The starting design is a 64-residue minibinder that lays two helices against the flagellar protein FliJ. Every structure and binding outcome described here comes from computation, with no experiment behind it.

The FliJ target: MDQTIKTLQLLKQLRSRAVSELTGQLSQQKQLCQRYQNNIDALTSLNDDTQVKPGDSPILMNNQSHYKNHLRYLINWQQQEFAMADNQAKVLQENLVKEACREKTVELVLDEQKSDIALEEDRKQQKVTDALSAQCWLRGR

The starting binder: SKEEKKKEEKQKEVLESFLEELKKGSLKSKEFKEHIKAFIKYIKSQGEKSEDMKELLKEVEKLL

Predicted starting complex, target first:
Amino acid sequence: MDQTIKTLQLLKQLRSRAVSELTGQLSQQKQLCQRYQNNIDALTSLNDDTQVKPGDSPILMNNQSHYKNHLRYLINWQQQEFAMADNQAKVLQENLVKEACREKTVELVLDEQKSDIALEEDRKQQKVTDALSAQCWLRGR
Amino acid sequence: SKEEKKKEEKQKEVLESFLEELKKGSLKSKEFKEHIKAFIKYIKSQGEKSEDMKELLKEVEKLL
């Protein structure tokens, strides 16, 4: 009774801690994804702003083309990093849902145990009341 | 100019992000570092930079 409730309370506390830790990890992973996306956006903007124009000297045109090639490589690199970080965020999300469900299950079992104990106490009181009422009824014999 | 200030701000944003990645000490391929070096080389070729940009470039170069 008391030990069962304490055990379930401890288990619920452990599950709550796991949910909190996963929530923090997921938040950090989403911030990482956002940082990669910001880099992709900035690099893409720099690439779009760098245009090889007719009339530019051959040296300038070559330097700009070389720069744009490096920008495209860096964009691709950041896109690859984003993809990996995004996949990890999806894994963390799935794990968070699982742990939240496990915590809810423990909470429901704990609530049922408390309700069963309260109901059993009510049955005991009703039996005492019924016995006293029957005793009063029998005195008129 | 207004255009050059906007371009420099975008360049700073990218360099700050690369600096954070390099500081974490994760292994980066020589190929990635060469592309970062080329990015820095182009930035330096574009004329005088703010003191903030000069300091940022030095910090990134230390880790390349």
């Amino acid at each position: 009774m008391d030990q069962t409730i304490k055990t379930l309370q401890l288990l619920k506390q452990l599950r709550s801690r796991a949910v909190s830790e996963l929530t923090g990890q997921l938040s950090q992973q989403k911030q990482l994804c956002q940082r990669y996306q910001n880099n992709i956006d900035a690099l893409t903007s720099l690439n779009d702003d760098t245009q090889v124009k007719p009339g530019d000297s051959p040296i300038l045109m070559n330097n700009q083309s070389h720069y744009k090639n490096h920008l495209r490589y860096l964009i691709n690199w950041q896109q690859q990093e984003f993809a990996m970080a995004d996949n990890q965020a999806k894994v963390l999300q799935e794990n968070l849902v699982k742990e939240a469900c496990r915590e809810k299950t423990v909470e429901l079992v704990l609530d049922e145990q408390k309700s069963d104990i309260a109901l059993e106490e009510d049955r005991k009181q009703q039996k005492v009341t019924d016995a006293l009422s029957a005793q009063c009824w029998l005195r008129g014999r | 100019s207004k255009e050059e200030k906007k371009k420099e701000e975008k360049q700073k944003e990218v360099l700050e992000s690369f600096l954070e990645e390099l500081k974490k000490g994760s292994l980066k391929s020589k190929e990635f570092k060469e592309h970062i070096k080329a990015f820095i080389k182009y930035i330096k070729s574009q004329g005088e930079k703010s003191e903030d940009m000069k300091e940022l470039l030095k910090e990134v170069e230390k880790l390349l």

The binder's first helix follows one helical stretch of FliJ. Binder K10 forms a salt bridge with target D49, S17 hydrogen-bonds to target N39, and E21 pairs with target R35. Between them, binder Q11 and V14 rest on the target's L46 and L43. The second helix brings binder F32, H35, F39 and Y42 against a largely aromatic and leucine-lined surface that includes the target's Y67, H70, L71, Y73, L74 and W77.

Each variant is compared with the parent, meaning the best design so far. Replacements always refer to binder residues.

What does E20D/E31D do to predicted binding? Very little. Both replacements keep the negative charge and shorten the side chain by one carbon. E20, in the first helix, has no stable contact, and D20 only grazes target R35. In the second helix, E31 packs against target Y73, which D31 scarcely reaches. That packing seems to be worth little, and the starting design remains the parent.

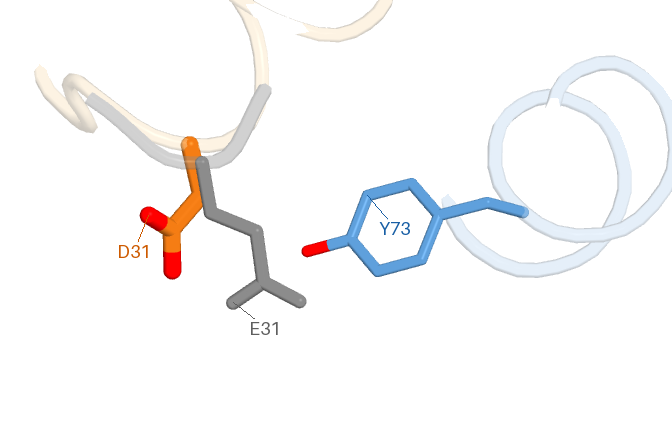
E31D beside target Y73, with the old side chain in gray, the new one in orange and the target's residues in blue. These views use one predicted model apiece and draw its polar contacts as dashes; some don't hold up in repeat predictions, and the text doesn't count them.

Is binding lost with H35A? Yes, predicted binding declines. In the parent, H35 hydrogen-bonds to target H70 and packs against H70, Y73 and L74. Alanine can supply neither the bond nor the ring's surface, which probably explains the drop. The variant has no reliable modelled pose, so its own contacts are unknown.

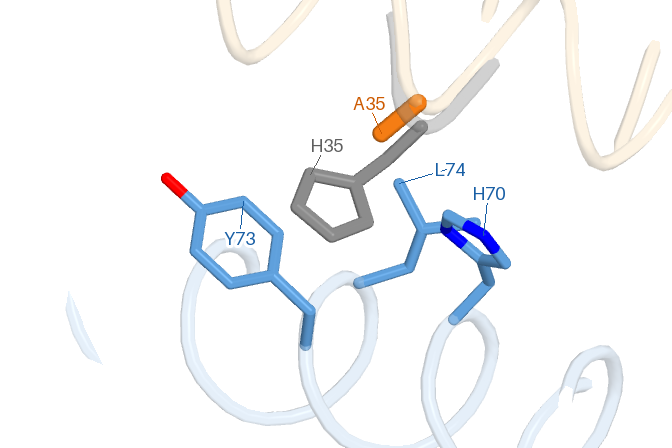
H35A laid onto the parent's pose, with target H70, Y73 and L74.

Imagine the parent with only H35N changed. How would its affinity compare? It is predicted to be lower. Asparagine can still make hydrogen bonds, but it is smaller than histidine and has no ring to lay against target Y73 and L74. The pose is again uncertain. Taken with the alanine result, this suggests that polarity alone is not enough here, and that histidine's shape and reach matter.

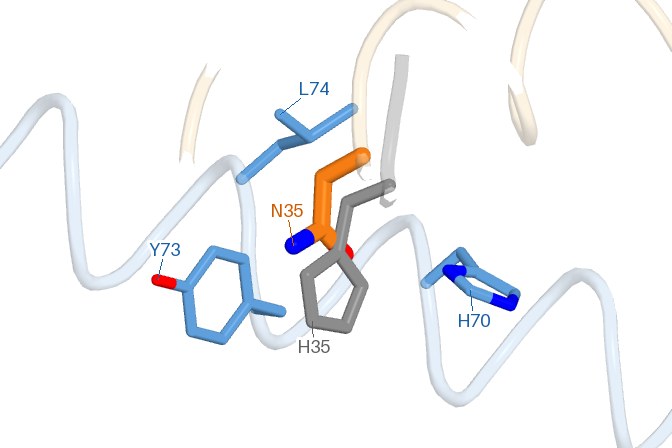
H35N with target H70, Y73 and L74.

What is the predicted effect of K28A/E31P? Negative, and the binder can no longer be placed with confidence. K28 sits in the loop between the helices with no lasting target contact, while E31 leans on target Y73. Since the variant with D31 tolerates a looser contact there, proline's disturbance of the helical backbone is a plausible cause, though the two replacements are not tested apart.

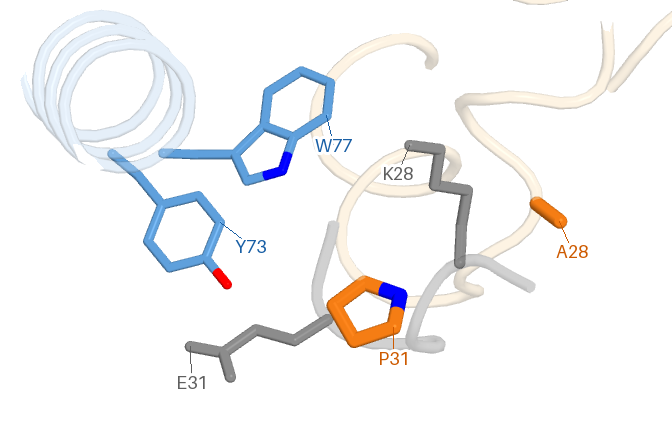
E31P and K28A with target Y73 and W77.

Does E13L/Y42R cost any binding? Yes, the prediction is weaker, with no dependable pose. E13 only brushes target N38, N39 and A42, whereas Y42 packs against target Y67. Arginine swaps that aromatic ring for a flexible, charged chain, which may fit Y67 poorly. This variant alone cannot tell us which replacement is responsible.

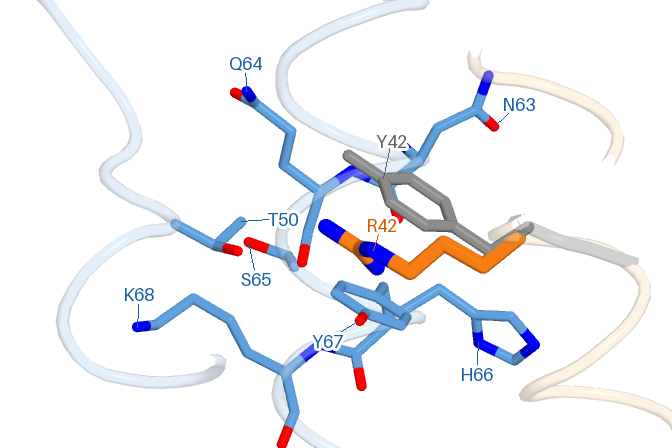
Y42R laid onto the parent's pose, near target Q64, Y67 and K68.

Suppose the only change is K28W. How does affinity compare? It is predicted to be higher. The loop lysine has no steady partner, but tryptophan reaches target W77 and packs against it, plausibly extending the aromatic patch that binder F32 already covers. Elsewhere, binder S17 gains packing on target R35, and F18 loosens from target L74. K28W is carried forward in the new parent.

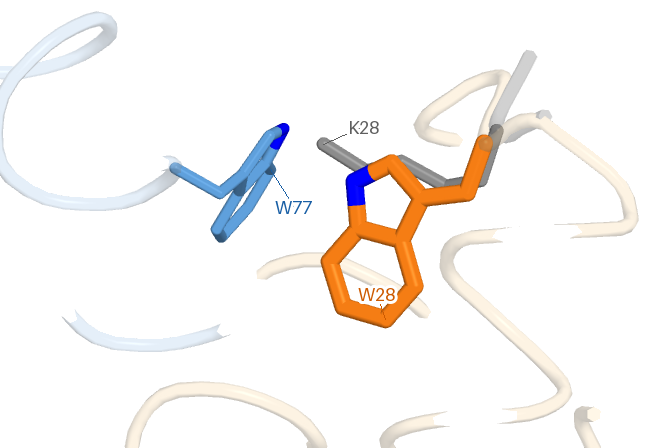
K28W with target W77.

How does F32L/Y42K affect predicted binding? Negatively. The parent's F32 packs against target Y73, L74 and W77, and its Y42 against target Y67. Leucine stays hydrophobic but lacks a flat face, and lysine puts a charge where a ring used to be. Either loss could matter, and the modelled pose is too uncertain to say more.

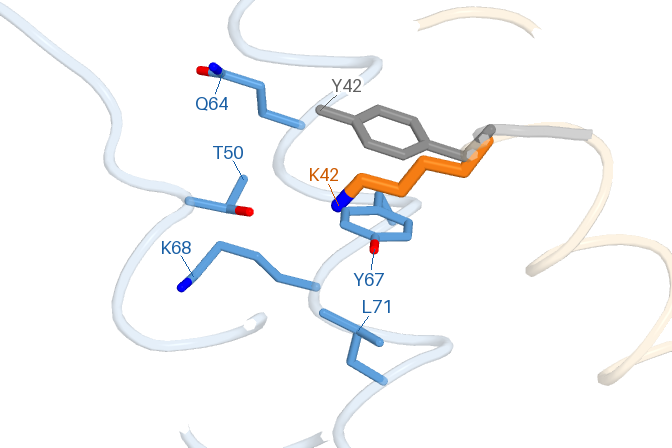
Y42K laid onto the parent's pose, near target Q64, Y67 and L71.

Is binding lost with H35M/Y42W? Yes, predicted binding falls steeply, and no convincing pose emerges. Methionine cannot reproduce the hydrogen bond from H35 to target H70, in keeping with the idea that this site suits histidine specifically. Tryptophan keeps position 42 aromatic but may be too bulky beside target Y67. How the loss divides between them is unknown.

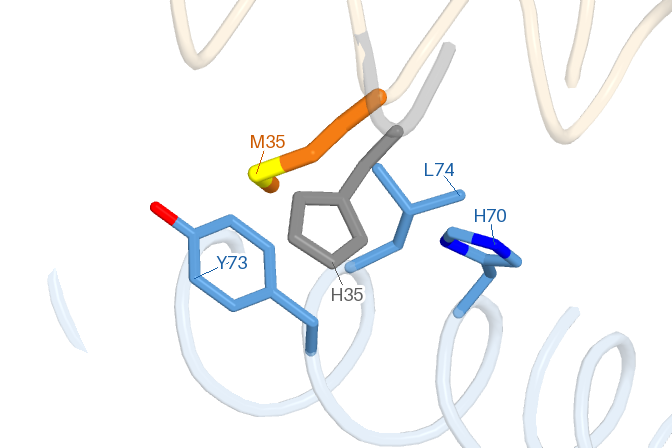
H35M laid onto the parent's pose, with target H70, Y73 and L74.

Picture a binder that differs from the parent only by Q11T. Where would its affinity stand? Lower, by prediction. Although glutamine is polar, Q11 uses its length to pack against target L46. Threonine is shorter and branches close to the backbone, which also makes it less comfortable in a helix. Both are reasonable explanations, but there is no trustworthy pose to check them against.

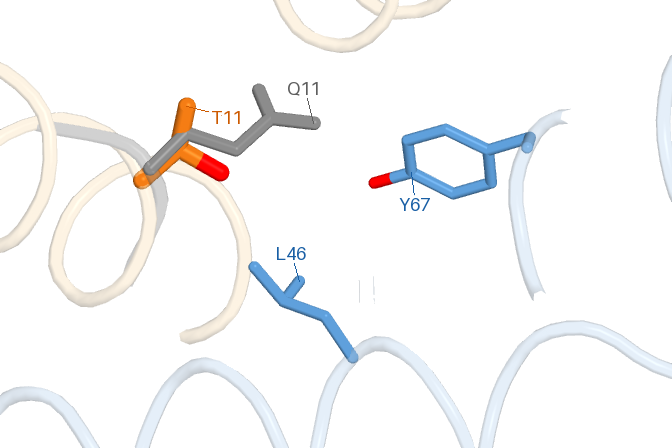
Q11T with target L46 and Y67.

What is the effect of K10L/F18T on predicted binding? Strongly negative, with the binder's placement left unresolved. K10 does several jobs: its chain packs against target S45 and L46, while its charged tip hydrogen-bonds to S45 and pairs with D49. Leucine could imitate only the packing. F18 lightly touches target N39, L74, W77 and Q78, and threonine removes much of its bulk. The drop may reflect either change or both.

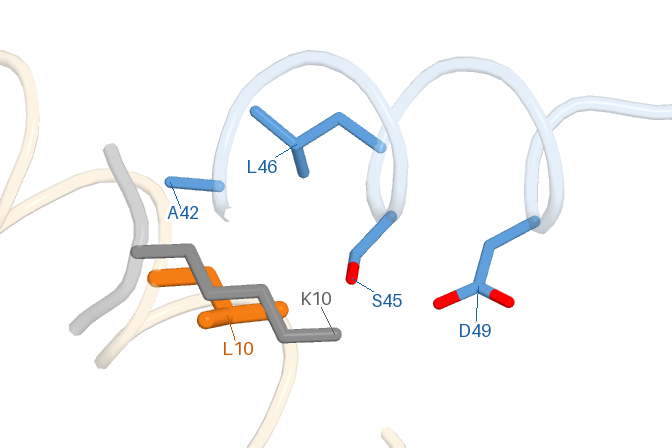
K10L with target A42, S45, L46 and D49.

Does K24A/F39M give up any binding? No, predicted binding is about the same. Alanine removes a positive charge that sat close to target R35, and makes no steady contact itself. M39 keeps the phenylalanine's packing on target Y67, L71 and L74 but lets go of L43 and L46. Meanwhile, binder V14 picks up target A42 and Y42 picks up target Q64, while S17 stops packing on R35. Gains and losses may cancel, and the parent stays.

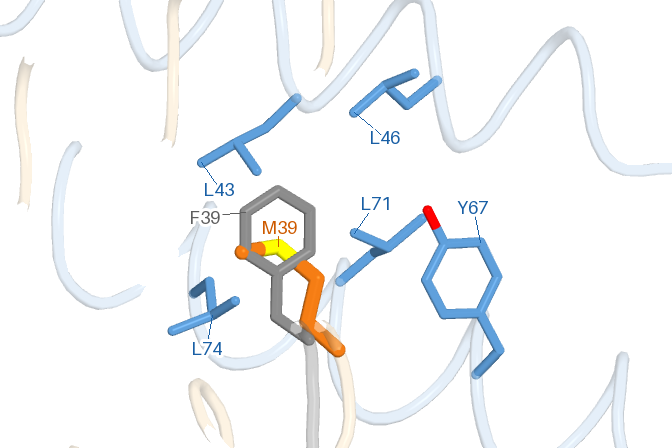
F39M with target L43, L46, Y67, L71 and L74.

Now imagine A38G on its own. How would affinity compare? The predicted affinity is higher. A38, in the second helix, packs against target H70, and glycine hardly touches it. The contacts don't explain the gain, and glycine usually makes a helix less stable. Removing the methyl group might give H70 more room, but that is a guess. A38G joins K28W in the parent.

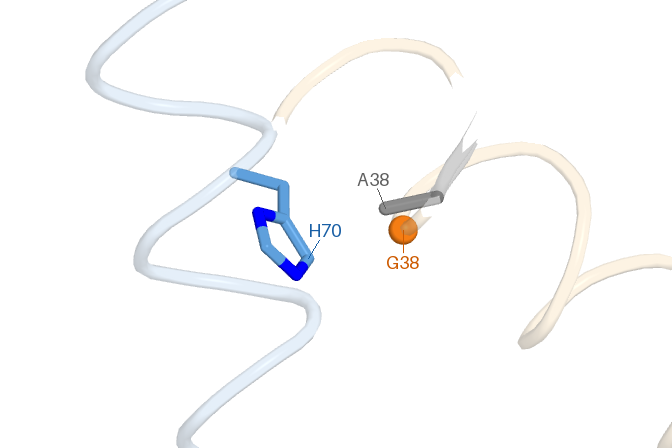
A38G with target H70.

What does F32W do to predicted binding? It weakens it sharply. Tryptophan packs against target Y73 and W77, just as phenylalanine does in this parent, so the contacts offer no explanation. The larger ring may fit awkwardly between them. Given that the variant containing F32L also fares worse, phenylalanine's particular size and shape may be what this spot needs.

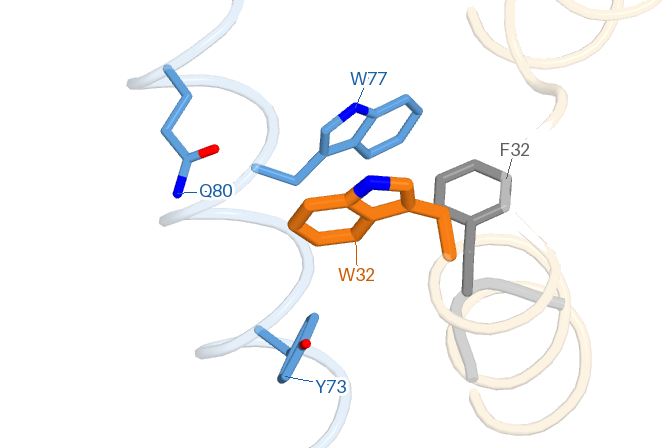
F32W with target Y73, W77 and Q80.

Is binding lost with S17N? No, it is predicted to hold about level. Serine hydrogen-bonds to target N39. The longer asparagine keeps that bond, adds one to target R35 and packs against both, while binder V14 gains contact with target A42. The extra contacts bring no clear benefit, perhaps because these polar groups would be similarly satisfied by water. The parent keeps S17.

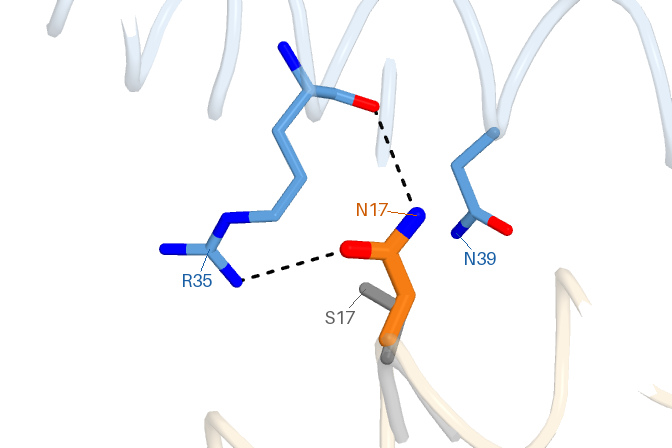
S17N with target R35 and N39.

If the binder differed from the parent only by E4A, how would its affinity compare? It is expected to be roughly unchanged. Position 4 lies near the start of the first helix, and neither glutamate nor alanine makes a lasting contact with FliJ. The charge there appears to matter little, and the replacement is not kept.

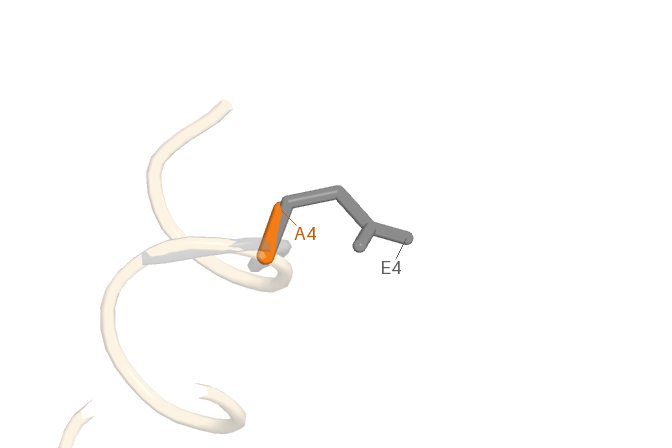
E4A, with no target residue close enough to be drawn.

What is the predicted effect of E13L/F18W? Positive. L13 packs against target N38, which the glutamate only skimmed. F18 rests on target L74 in this parent, and W18 spans both L43 and L74, bridging the target's two helical stretches. Nearby, binder K10 gains packing on target A42, S17 a hydrogen bond to R35, and E21 packing on Y36. The first helix seems to sit more snugly, though neither replacement can take the credit alone.

Both are carried forward. E13L also appears in the earlier, weaker variant with Y42R, so this result casts suspicion on the arginine, although the parents differ.

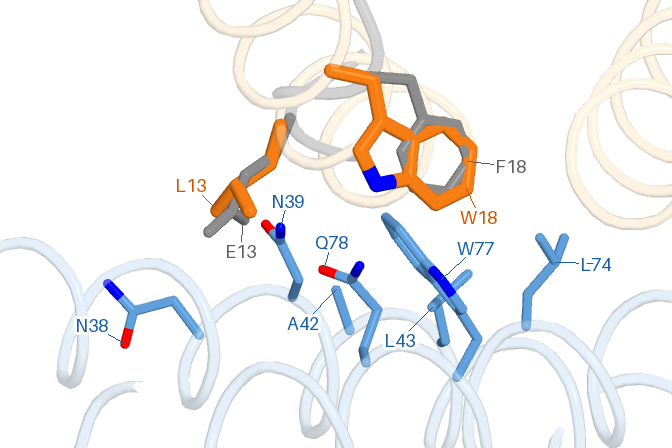
F18W and E13L with target N38, N39, L43, L74 and W77.

Is binding lost with F39M by itself? No, predicted binding is essentially preserved. Methionine retains packing on target L43, Y67, L71 and L74, giving up L46. Binder W18 gains contact with target W77, while F32 loses contact with L74. As in the variant with K24A, a flexible hydrophobic chain seems able to stand in for the ring without improving on it. F39 stays.

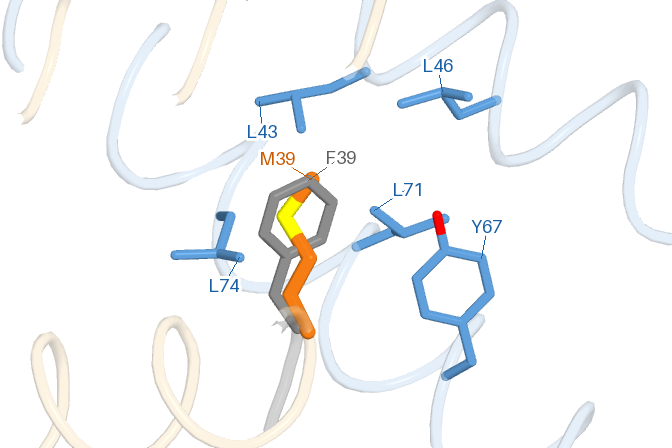
F39M with target L43, L46, Y67, L71 and L74.

The best design overall is the starting binder with E13L/F18W/K28W/A38G. It is predicted to bind far better than the start, and its interface is modelled with confidence.

Its sequence: SKEEKKKEEKQKLVLESWLEELKKGSLWSKEFKEHIKGFIKYIKSQGEKSEDMKELLKEVEKLL

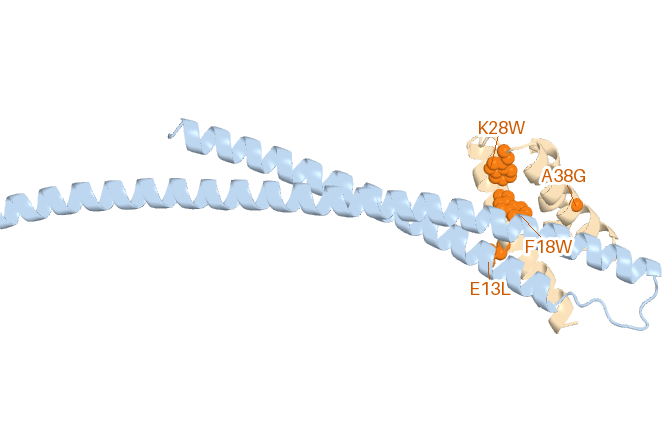
The whole final complex, with the target in pale blue, the binder in pale orange and the side chains that differ from the start as orange spheres.

What the predictions favor against FliJ is a well-fitted hydrophobic core with polar contacts around it. On the binder's second helix, that means phenylalanine at 32 against target Y73 and W77, and histidine at 35 to bond with H70 while packing on Y73 and L74. Position 39 takes a sizeable hydrophobic side chain, either phenylalanine or methionine. Tyrosine at 42, against target Y67, is the safest choice, although its replacements are only tested in pairs. Glycine is favored over alanine at 38, and tryptophan at loop position 28 extends the interface to target W77.

On the first helix, the predictions favor leucine at 13 together with tryptophan at 18, covering target N38, L43 and L74, and glutamine over threonine at 11, against L46. The best design also keeps K10 paired with target D49, V14 against L43 and E21 paired with R35. Serine and asparagine serve about equally at 17.

The changes to avoid are replacing H35, enlarging F32 to tryptophan and shortening Q11 to threonine. On the less direct evidence of paired replacements, be wary of proline at 31, leucine at 32, a positive charge or tryptophan at 42, and giving up K10's charge along with the ring at 18.